Student: The most distinctive residue at this site on an Actinomycetota acylphosphatase looks to be a tryptophan, in a helix just past a glycine-rich loop. I have the target and a 71-residue minibinder.

Target: MLALHLTVSGRVQGVGFRWWAQNTARALGLAGRVRNLPDGRVEIIAQGEPDAVRRLLRFAIEAPTTTSRPGWVDDYDLSWPEPEPGKIGFYAG

Starting binder: MRLDFESEEEFREVFREYARENGVPEEIAEAFIGGVLSTEDPEEVLDDFDENQRRIFRPFVDRMLEFRRRQ

Backbone model:
């Protein structure tokens, strides 16, 4: 199990980015959440199968998008926290 | 107006056509569809779109709320 803490900046709020992230993470079988930060960035916390986590990361930061990702990502911050046992589901919030 | 649907599969098809007719980019339409189908509160989905898109999407949010009430 791998866990990811990703924060993206760019044109990422007001364009449906959170819902794209939720849809994508759920399709990959990941648990976690996505939320709009007060400073205009979007925060993604995800965990699950390592290959699925790596796919979510790639999809979230790649340019150009291969997943019809709305908006535009200019930059990101990434860290690899410890996974939380028993976490299920992926939610926008 | 093409807002009639009897299932989630039909909602996807009807909304995609409506979005295309209204010039909504495909990625924004798909984000909206996914959000609406995954939450109990589709009003929350509207908050993540700009004002113009919210006006375009509002009839479908209202229709989805009505559809769910009848289930």
């Amino acid at each position: 199990m791998l866990a990811l803490h990703l924060t993206v900046s760019g044109r990422v709020q007001g364009v449906g980015f959170r819902w794209w992230a939720q849809n994508t993470a759920r399709a990959l079988g990941l648990a976690g959440r996505v939320r709009n930060l007060p400073d205009g960035r979007v925060e993604i916390i995800a965990q699950g199968e390592p290959d699925a986590v790596r796919r979510l990361l790639r999809f979230a930061i790649e340019a150009p998008t291969t997943t019809s990702r709305p908006g535009w990502v200019d930059d990101y911050d990434l860290s690899w926290p410890e996974p939380e046992p028993g976490k299920i589901g992926f939610y926008a919030g | 107006m093409r807002l009639d649907f009897e299932s989630e599969e039909e909602f996807r098809e009807v909304f995609r056509e409506y979005a295309r007719e209204n010039g909504v980019p495909e990625e924004i339409a798909e984000a909206f569809i996914g959000g609406v189908l995954s939450t109990e509160d589709p009003e929350e989905v509207l908050d993540d779109f700009d004002e113009n898109q919210r006006r375009i999407f509002r009839p479908f949010v209202d229709r989805m709320l009505e559809f769910r009430r009848r289930q």

Tutor: That is the target's W19, and the loop runs from G14 to G16. Every structure and binding effect we discuss is a computed prediction, not a measurement. The starting binder has no reliable placement on the target. Each mutant is compared with the parent sequence, the best design up to that point.

Student: Is the binder's E27G mutant worse at binding than the parent sequence?

Tutor: No, it is predicted to be better, and it becomes the parent. The binder now settles into place, with G27, in its second helix, just brushing the target's S68 and P70. Removing a long, charged side chain may let the helix approach that loop.

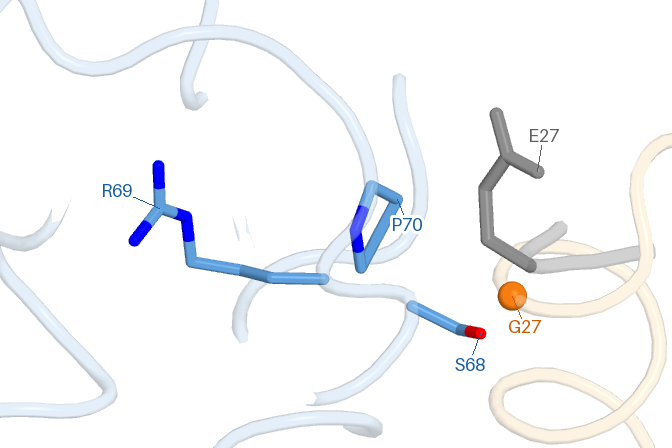
E27G near the target's S68, R69 and P70, with the old side chain gray, the new one orange and target residues blue. Throughout, dashed lines are the polar contacts of just the one model drawn; a bond that most other predictions lack is treated as absent in the text.

Student: Does S38E leave binding better or worse?

Tutor: Worse, by prediction, so S38 stays. This second-helix serine hydrogen bonds to the target's Q22, whereas with glutamate the binder's position becomes uncertain. The longer, charged side chain probably fits poorly where a short hydroxyl suffices.

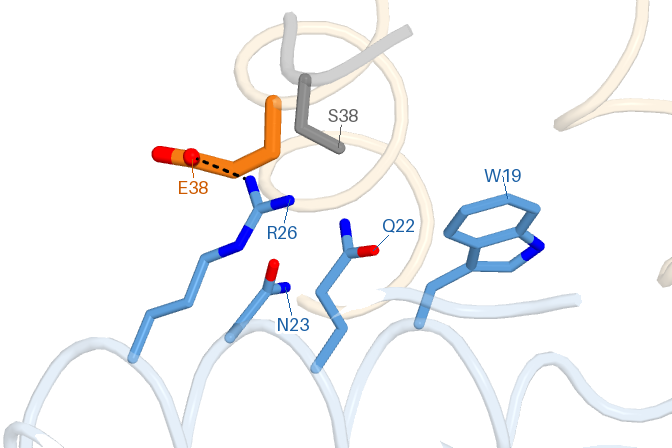
S38E with the target's W19, Q22, N23 and R26.

Student: After D48L, how well does the binder bind?

Tutor: Probably far less well, and we keep D48. From the third helix, its backbone hydrogen bonds to the target's V15 and G16. It also bonds to the F17 and R18 backbone and to N36, forms a salt bridge with R18, and nestles against G16, R18 and W19. Leucine has neither charge nor side-chain acceptors, which likely explains why no dependable complex emerges.

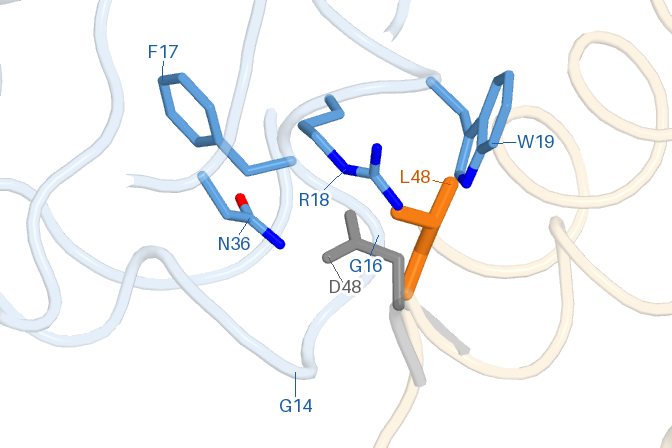
D48L laid onto the parent's pose, with the target's G14, G16, F17, R18, W19 and N36.

Student: Where does I28N with R63N belong: stronger binder, weaker binder or no change?

Tutor: Stronger binder, as modelled, and both carry forward. In the second helix, I28 grazes the target's V15 and P70, and N28 adds a light touch on G71. Position 63, in the fourth helix, stays out of contact, while the binder's F49 loses its packing against W19. These contacts don't explain the gain, and neither replacement can be credited alone.

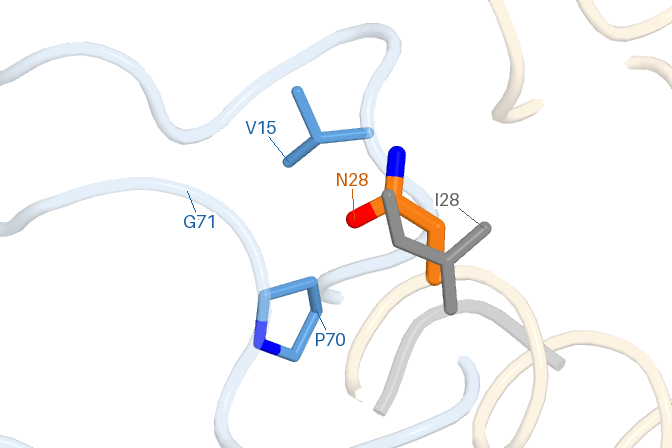
I28N with the target's V15, P70 and G71.

Student: With A31S and Q53L, would you call the binder stronger or weaker?

Tutor: Stronger in the prediction, so both join the parent. A31, in the second helix, rests against the target's G16 and W20. Serine gives up W20 but adds a hydrogen bond to the G16 backbone, a natural partner for a small hydroxyl. In the fourth helix, L53 skims G14 where glutamine made no lasting contact. The binder's N28 also gains a bond to the V15 backbone, E30 meets S68, and F49 regains W19. The gain belongs to the pair.

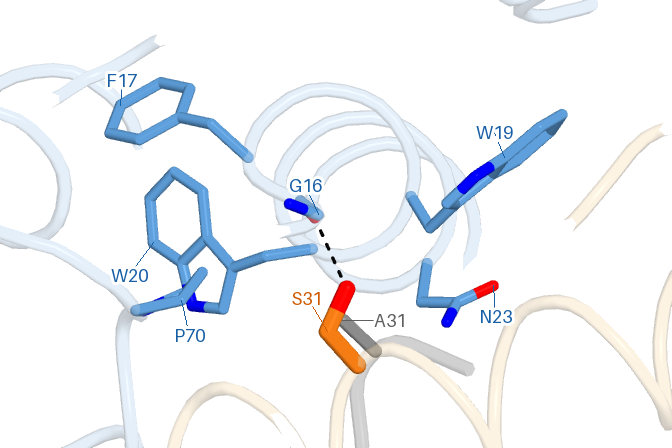
A31S with the target's G16, F17, W19, W20, N23 and P70.

Student: Would V45Y with D48Y disrupt binding?

Tutor: Yes, predicted binding weakens, and the parent stands. In the third helix, Y45 still lies against the target's W19 but lacks valine's backbone hydrogen bond to it. Y48 keeps the G16 backbone bond and reaches Q22 and A92, but loses the salt bridge and the other polar links. The binder shifts, its N28 and S31 trading bonds to V15 and G16 for bonds to G71 and S68. The new contacts apparently compensate only in part.

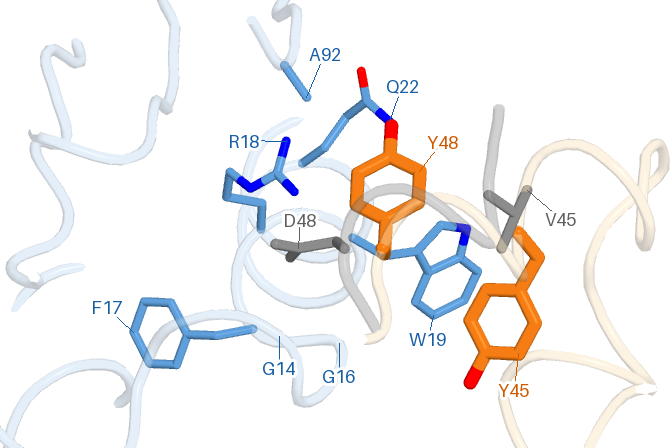
D48Y and V45Y with the target's G14, G16, F17, R18, W19, Q22 and A92.

Student: Is R54Q worse at binding than the parent sequence?

Tutor: No, it is predicted to be about equivalent, and is not adopted. Neither arginine nor glutamine at this fourth-helix position holds any contact with the target.

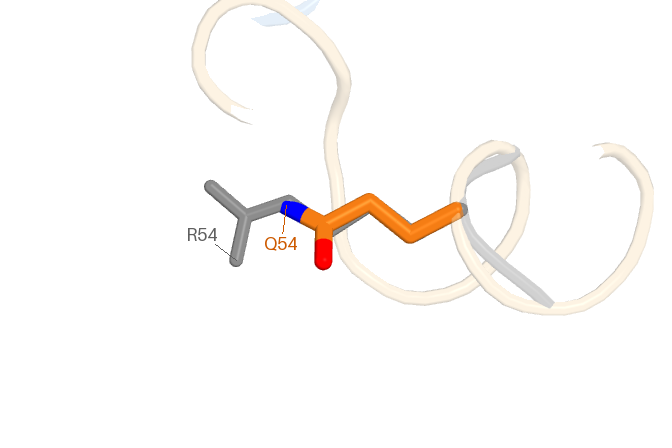
R54Q, with no target residue close enough to draw.

Student: Tell me whether P25A, G34K and P42V together leave binding better or worse.

Tutor: Better, as computed, and all three are kept. G34, in the second helix, only grazes the target's N23, whereas lysine lays its long side chain against it. Position 25, in a loop, and position 42, in the third helix, remain off the target. Added packing may help, as may lysine's greater helix propensity, but the three effects can't be separated.

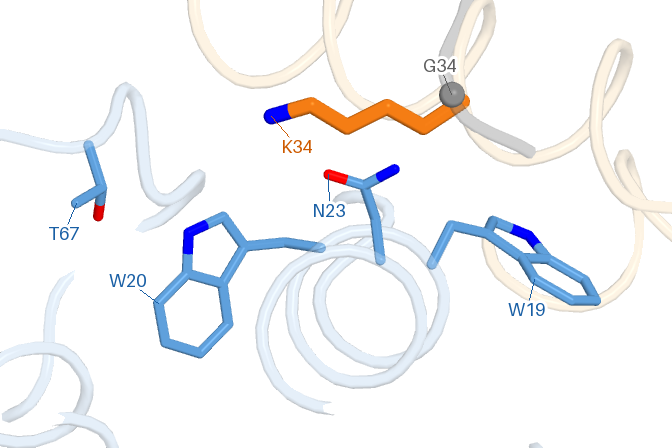
G34K with the target's W19, W20, N23 and T67.

Student: How well does it bind after G35P, F49L and L53F?

Tutor: Probably much less well, so none is kept. In the parent, G35 sits lightly by the target's W19, the loop residue F49 covers V15, G16 and W19, and L53 brushes G14 and V15. The mutant has no trustworthy docking position. Proline could distort the second helix, leucine removes an aromatic face, and F53 adds bulk. Any of these could be responsible.

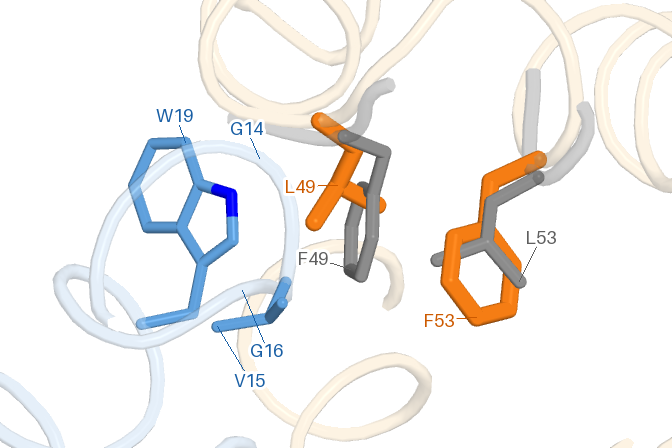
F49L and L53F laid onto the parent's pose, with the target's G14, V15, G16 and W19.

Student: Sort D48Q for me: stronger, weaker or no change?

Tutor: A far weaker binder by prediction, and D48 remains. The arrangement built around the target's V15 to W19 and N36 is no longer dependable. Glutamine can hydrogen bond, but it is longer and neutral, so polarity alone seems insufficient beside R18.

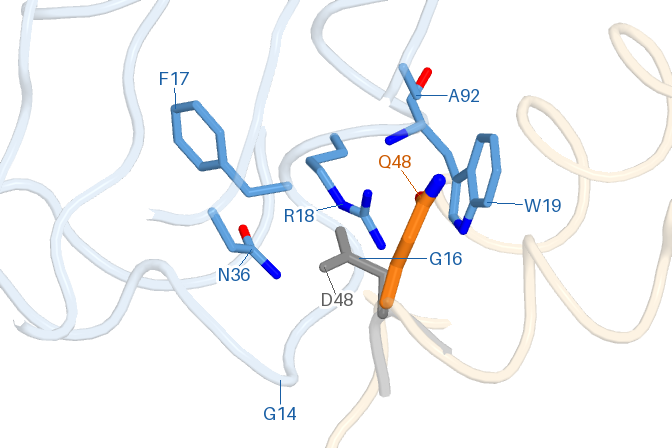
D48Q laid onto the parent's pose, with the target's G14, G16, F17, R18, W19, N36 and A92.

Student: Would L3T with L65K make a stronger or weaker binder?

Tutor: Stronger, the prediction says, giving a new parent. Position 3, in a loop, and position 65, in the fourth helix, have no persistent target contact before or after. Both become more polar, but the interface offers no explanation.

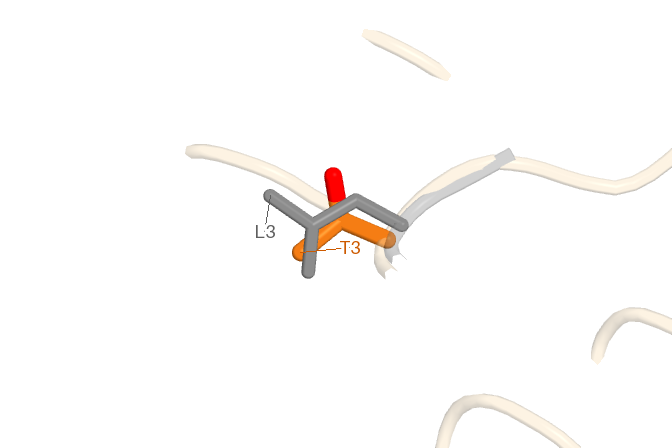
L3T, with no target residue close enough to draw.

Student: Would R54Q disrupt binding in this parent?

Tutor: No, predicted binding looks undisturbed, and R54 stays. Again, neither side chain engages the target, so this charge seems to matter little.

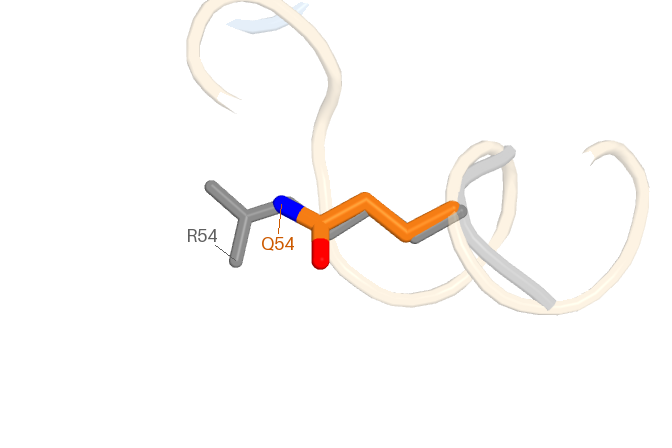
R54Q, with no target residue near enough to show.

Student: Is the G27Q and F49H mutant worse at binding?

Tutor: Yes, it is predicted to be far worse, with no settled placement, and is dropped. Glutamine may crowd the target's S68 and P70, which glycine just clears. Histidine is smaller and more polar than phenylalanine, and may cover V15, G16 and W19 poorly. Either or both could matter.

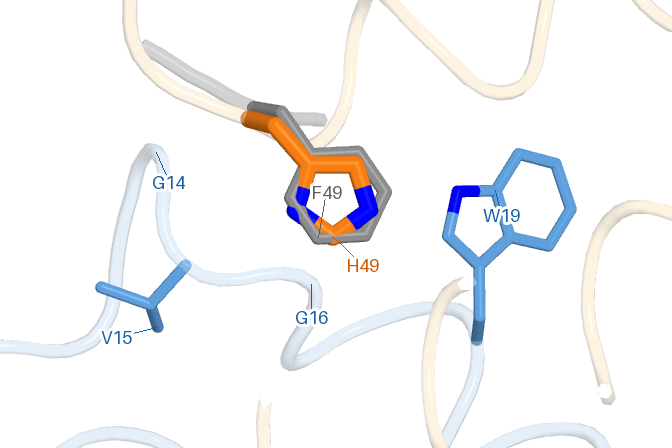
F49H laid onto the parent's pose, with the target's G14, V15, G16 and W19.

Student: Do D48W and L53H leave binding better or worse?

Tutor: Far worse, as modelled, so the parent is unchanged. The binder adopts a different pose altogether. In place of aspartate's polar network, W48 leans on the target's W80. H53 trades leucine's slight G14 contact for packing and a hydrogen bond with the target's Y76. These contacts seem a poor substitute for the original site.

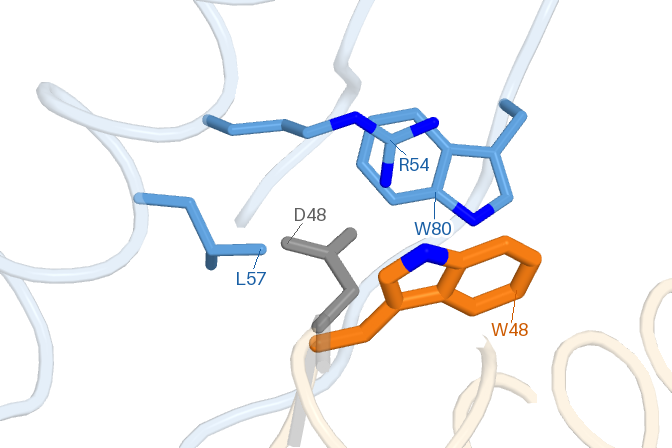
D48W with the old binder laid onto the new pose, beside the target's R54, L57 and W80.

Student: After G27D and D50N, how well does it bind?

Tutor: Probably far less well, and both are discarded. D27 presses against the target's S68, R69 and P70, while the binder's E30 loses S68. In the binder's loop, N50 keeps aspartate's backbone bond to G14 and adds another bond and some packing there. The added contacts don't explain the drop, though crowding at position 27 would fit the glutamate and glutamine results.

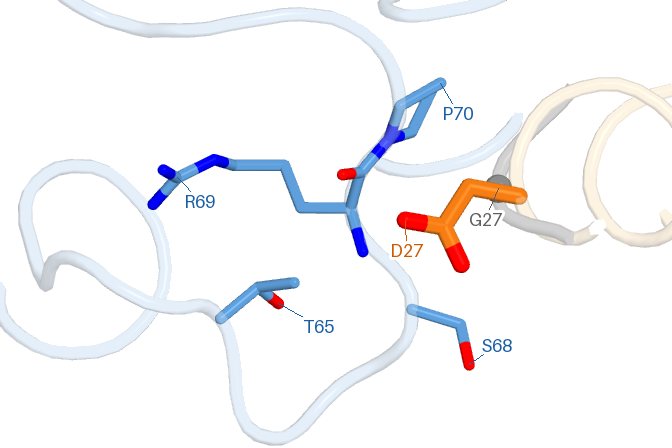
G27D with the target's T65, S68, R69 and P70.

Student: Which bin does S31R go in: stronger, weaker or no change?

Tutor: Much weaker in the prediction, so S31 stays. Serine tucks against the target's G16 and bonds to its backbone, while with arginine the binder finds no convincing seat. A space that accepts alanine and serine is probably too tight for it.

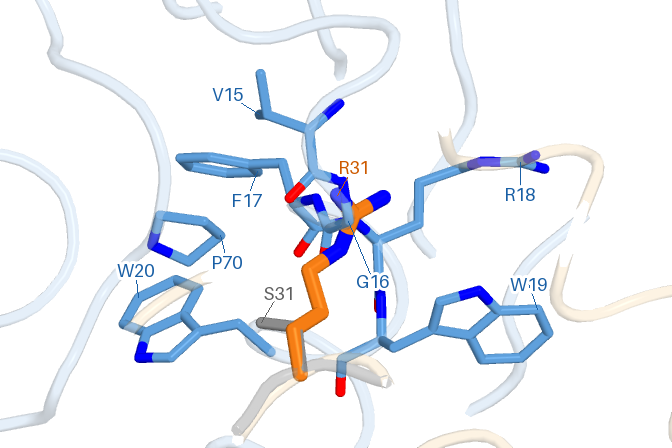
S31R laid onto the parent's pose, with the target's V15, G16, F17, R18, W19, W20 and P70.

Student: Would you call K34W with F49T stronger or weaker?

Tutor: Far weaker, as computed, and we keep neither. The binder's placement becomes doubtful. A rigid tryptophan may not fit where flexible lysine meets the target's N23, and threonine is probably too small to replace phenylalanine across V15, G16 and W19. We can't apportion the loss.

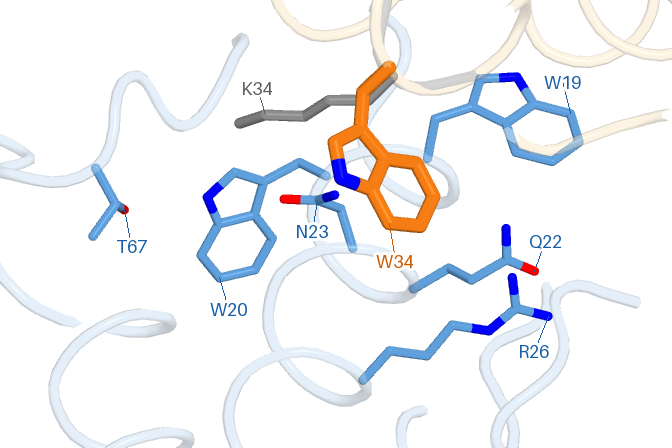
K34W laid onto the parent's pose, with the target's W19, W20, Q22, N23, R26 and T67.

Student: Would N52E disrupt binding?

Tutor: No, it enhances predicted binding and enters the parent sequence. Neither residue at this fourth-helix position keeps contact with the target. Glutamate generally suits helices better than asparagine, but the contacts don't reveal the cause.

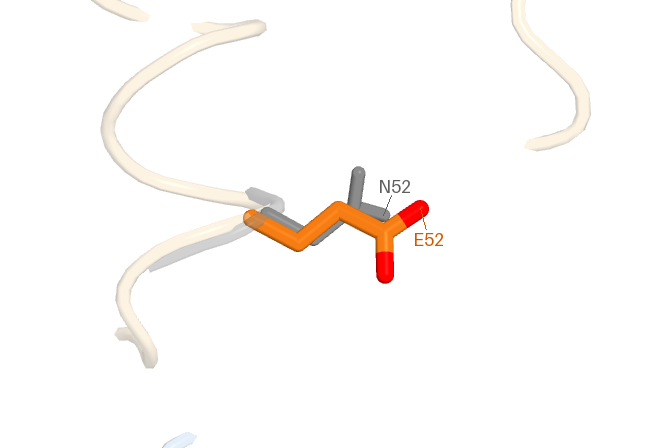
N52E, with no target residue close enough to draw.

Student: Is the mutant with S31Y, E44V and D48N worse at binding?

Tutor: Yes, far worse by prediction, with no reliable complex, so it is set aside. Tyrosine puts bulk where serine meets the target's G16, and valine replaces a third-helix glutamate that only skims W19. Asparagine keeps aspartate's shape but cannot form the R18 salt bridge. The changes at 31 and 48 are plausible causes, though neither is isolated.

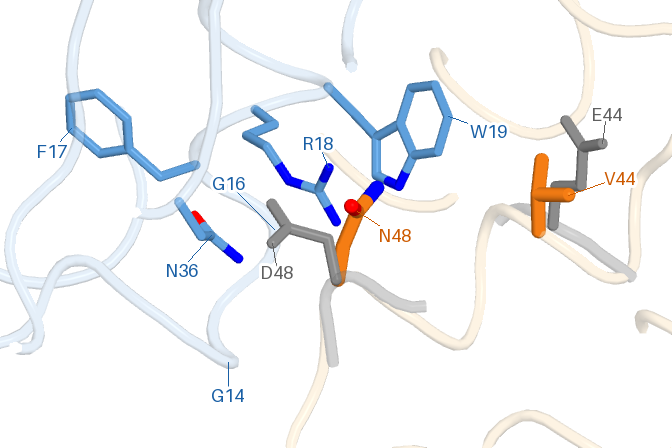
D48N and E44V laid onto the parent's pose, with the target's G14, G16, F17, R18, W19 and N36.

Student: Which design is best overall?

Tutor: The parent that gains N52E. It is predicted to bind far better than the start, with a confidently modelled interface.

Its sequence is: MRTDFESEEEFREVFREYARENGVAEGNAESFIKGVLSTEDVEEVLDDFDEELRRIFRPFVDNMKEFRRRQ

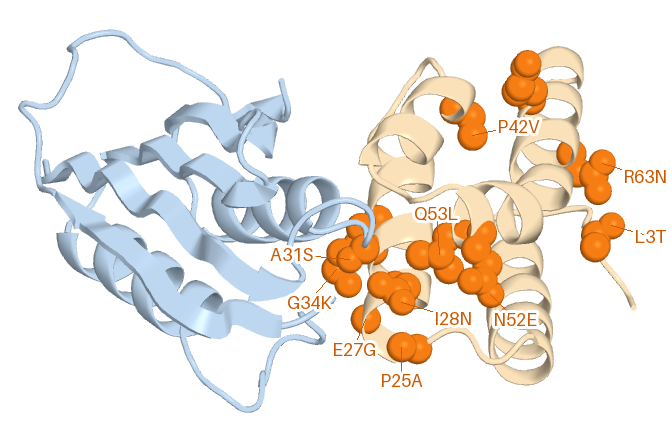
The whole final complex, with the target pale blue, the binder pale orange and side chains that differ from the start as orange spheres.

Student: So what does this target want from a binder?

Tutor: The predictions favor a close, polar fit to the target's G14 to W19. The binder's D48 is central, with a short, negative side chain for R18, N36 and the nearby backbone. Every mutant replacing it fares worse. Beside it, they favor an aromatic F49 over V15, G16 and W19, although that position only changes alongside others. The backbones of the binder's V45 and D50 bond to W19 and G14.

Along the second helix, they favor glycine at 27, small polar residues at 28, 31 and 38 for the target's V15, G16 and Q22, and flexible E30 and K34 against S68 and N23. They argue against bulk at 27 or 31, glutamate at 38, and giving up the aspartate at 48, even for a mutant that offers new contacts.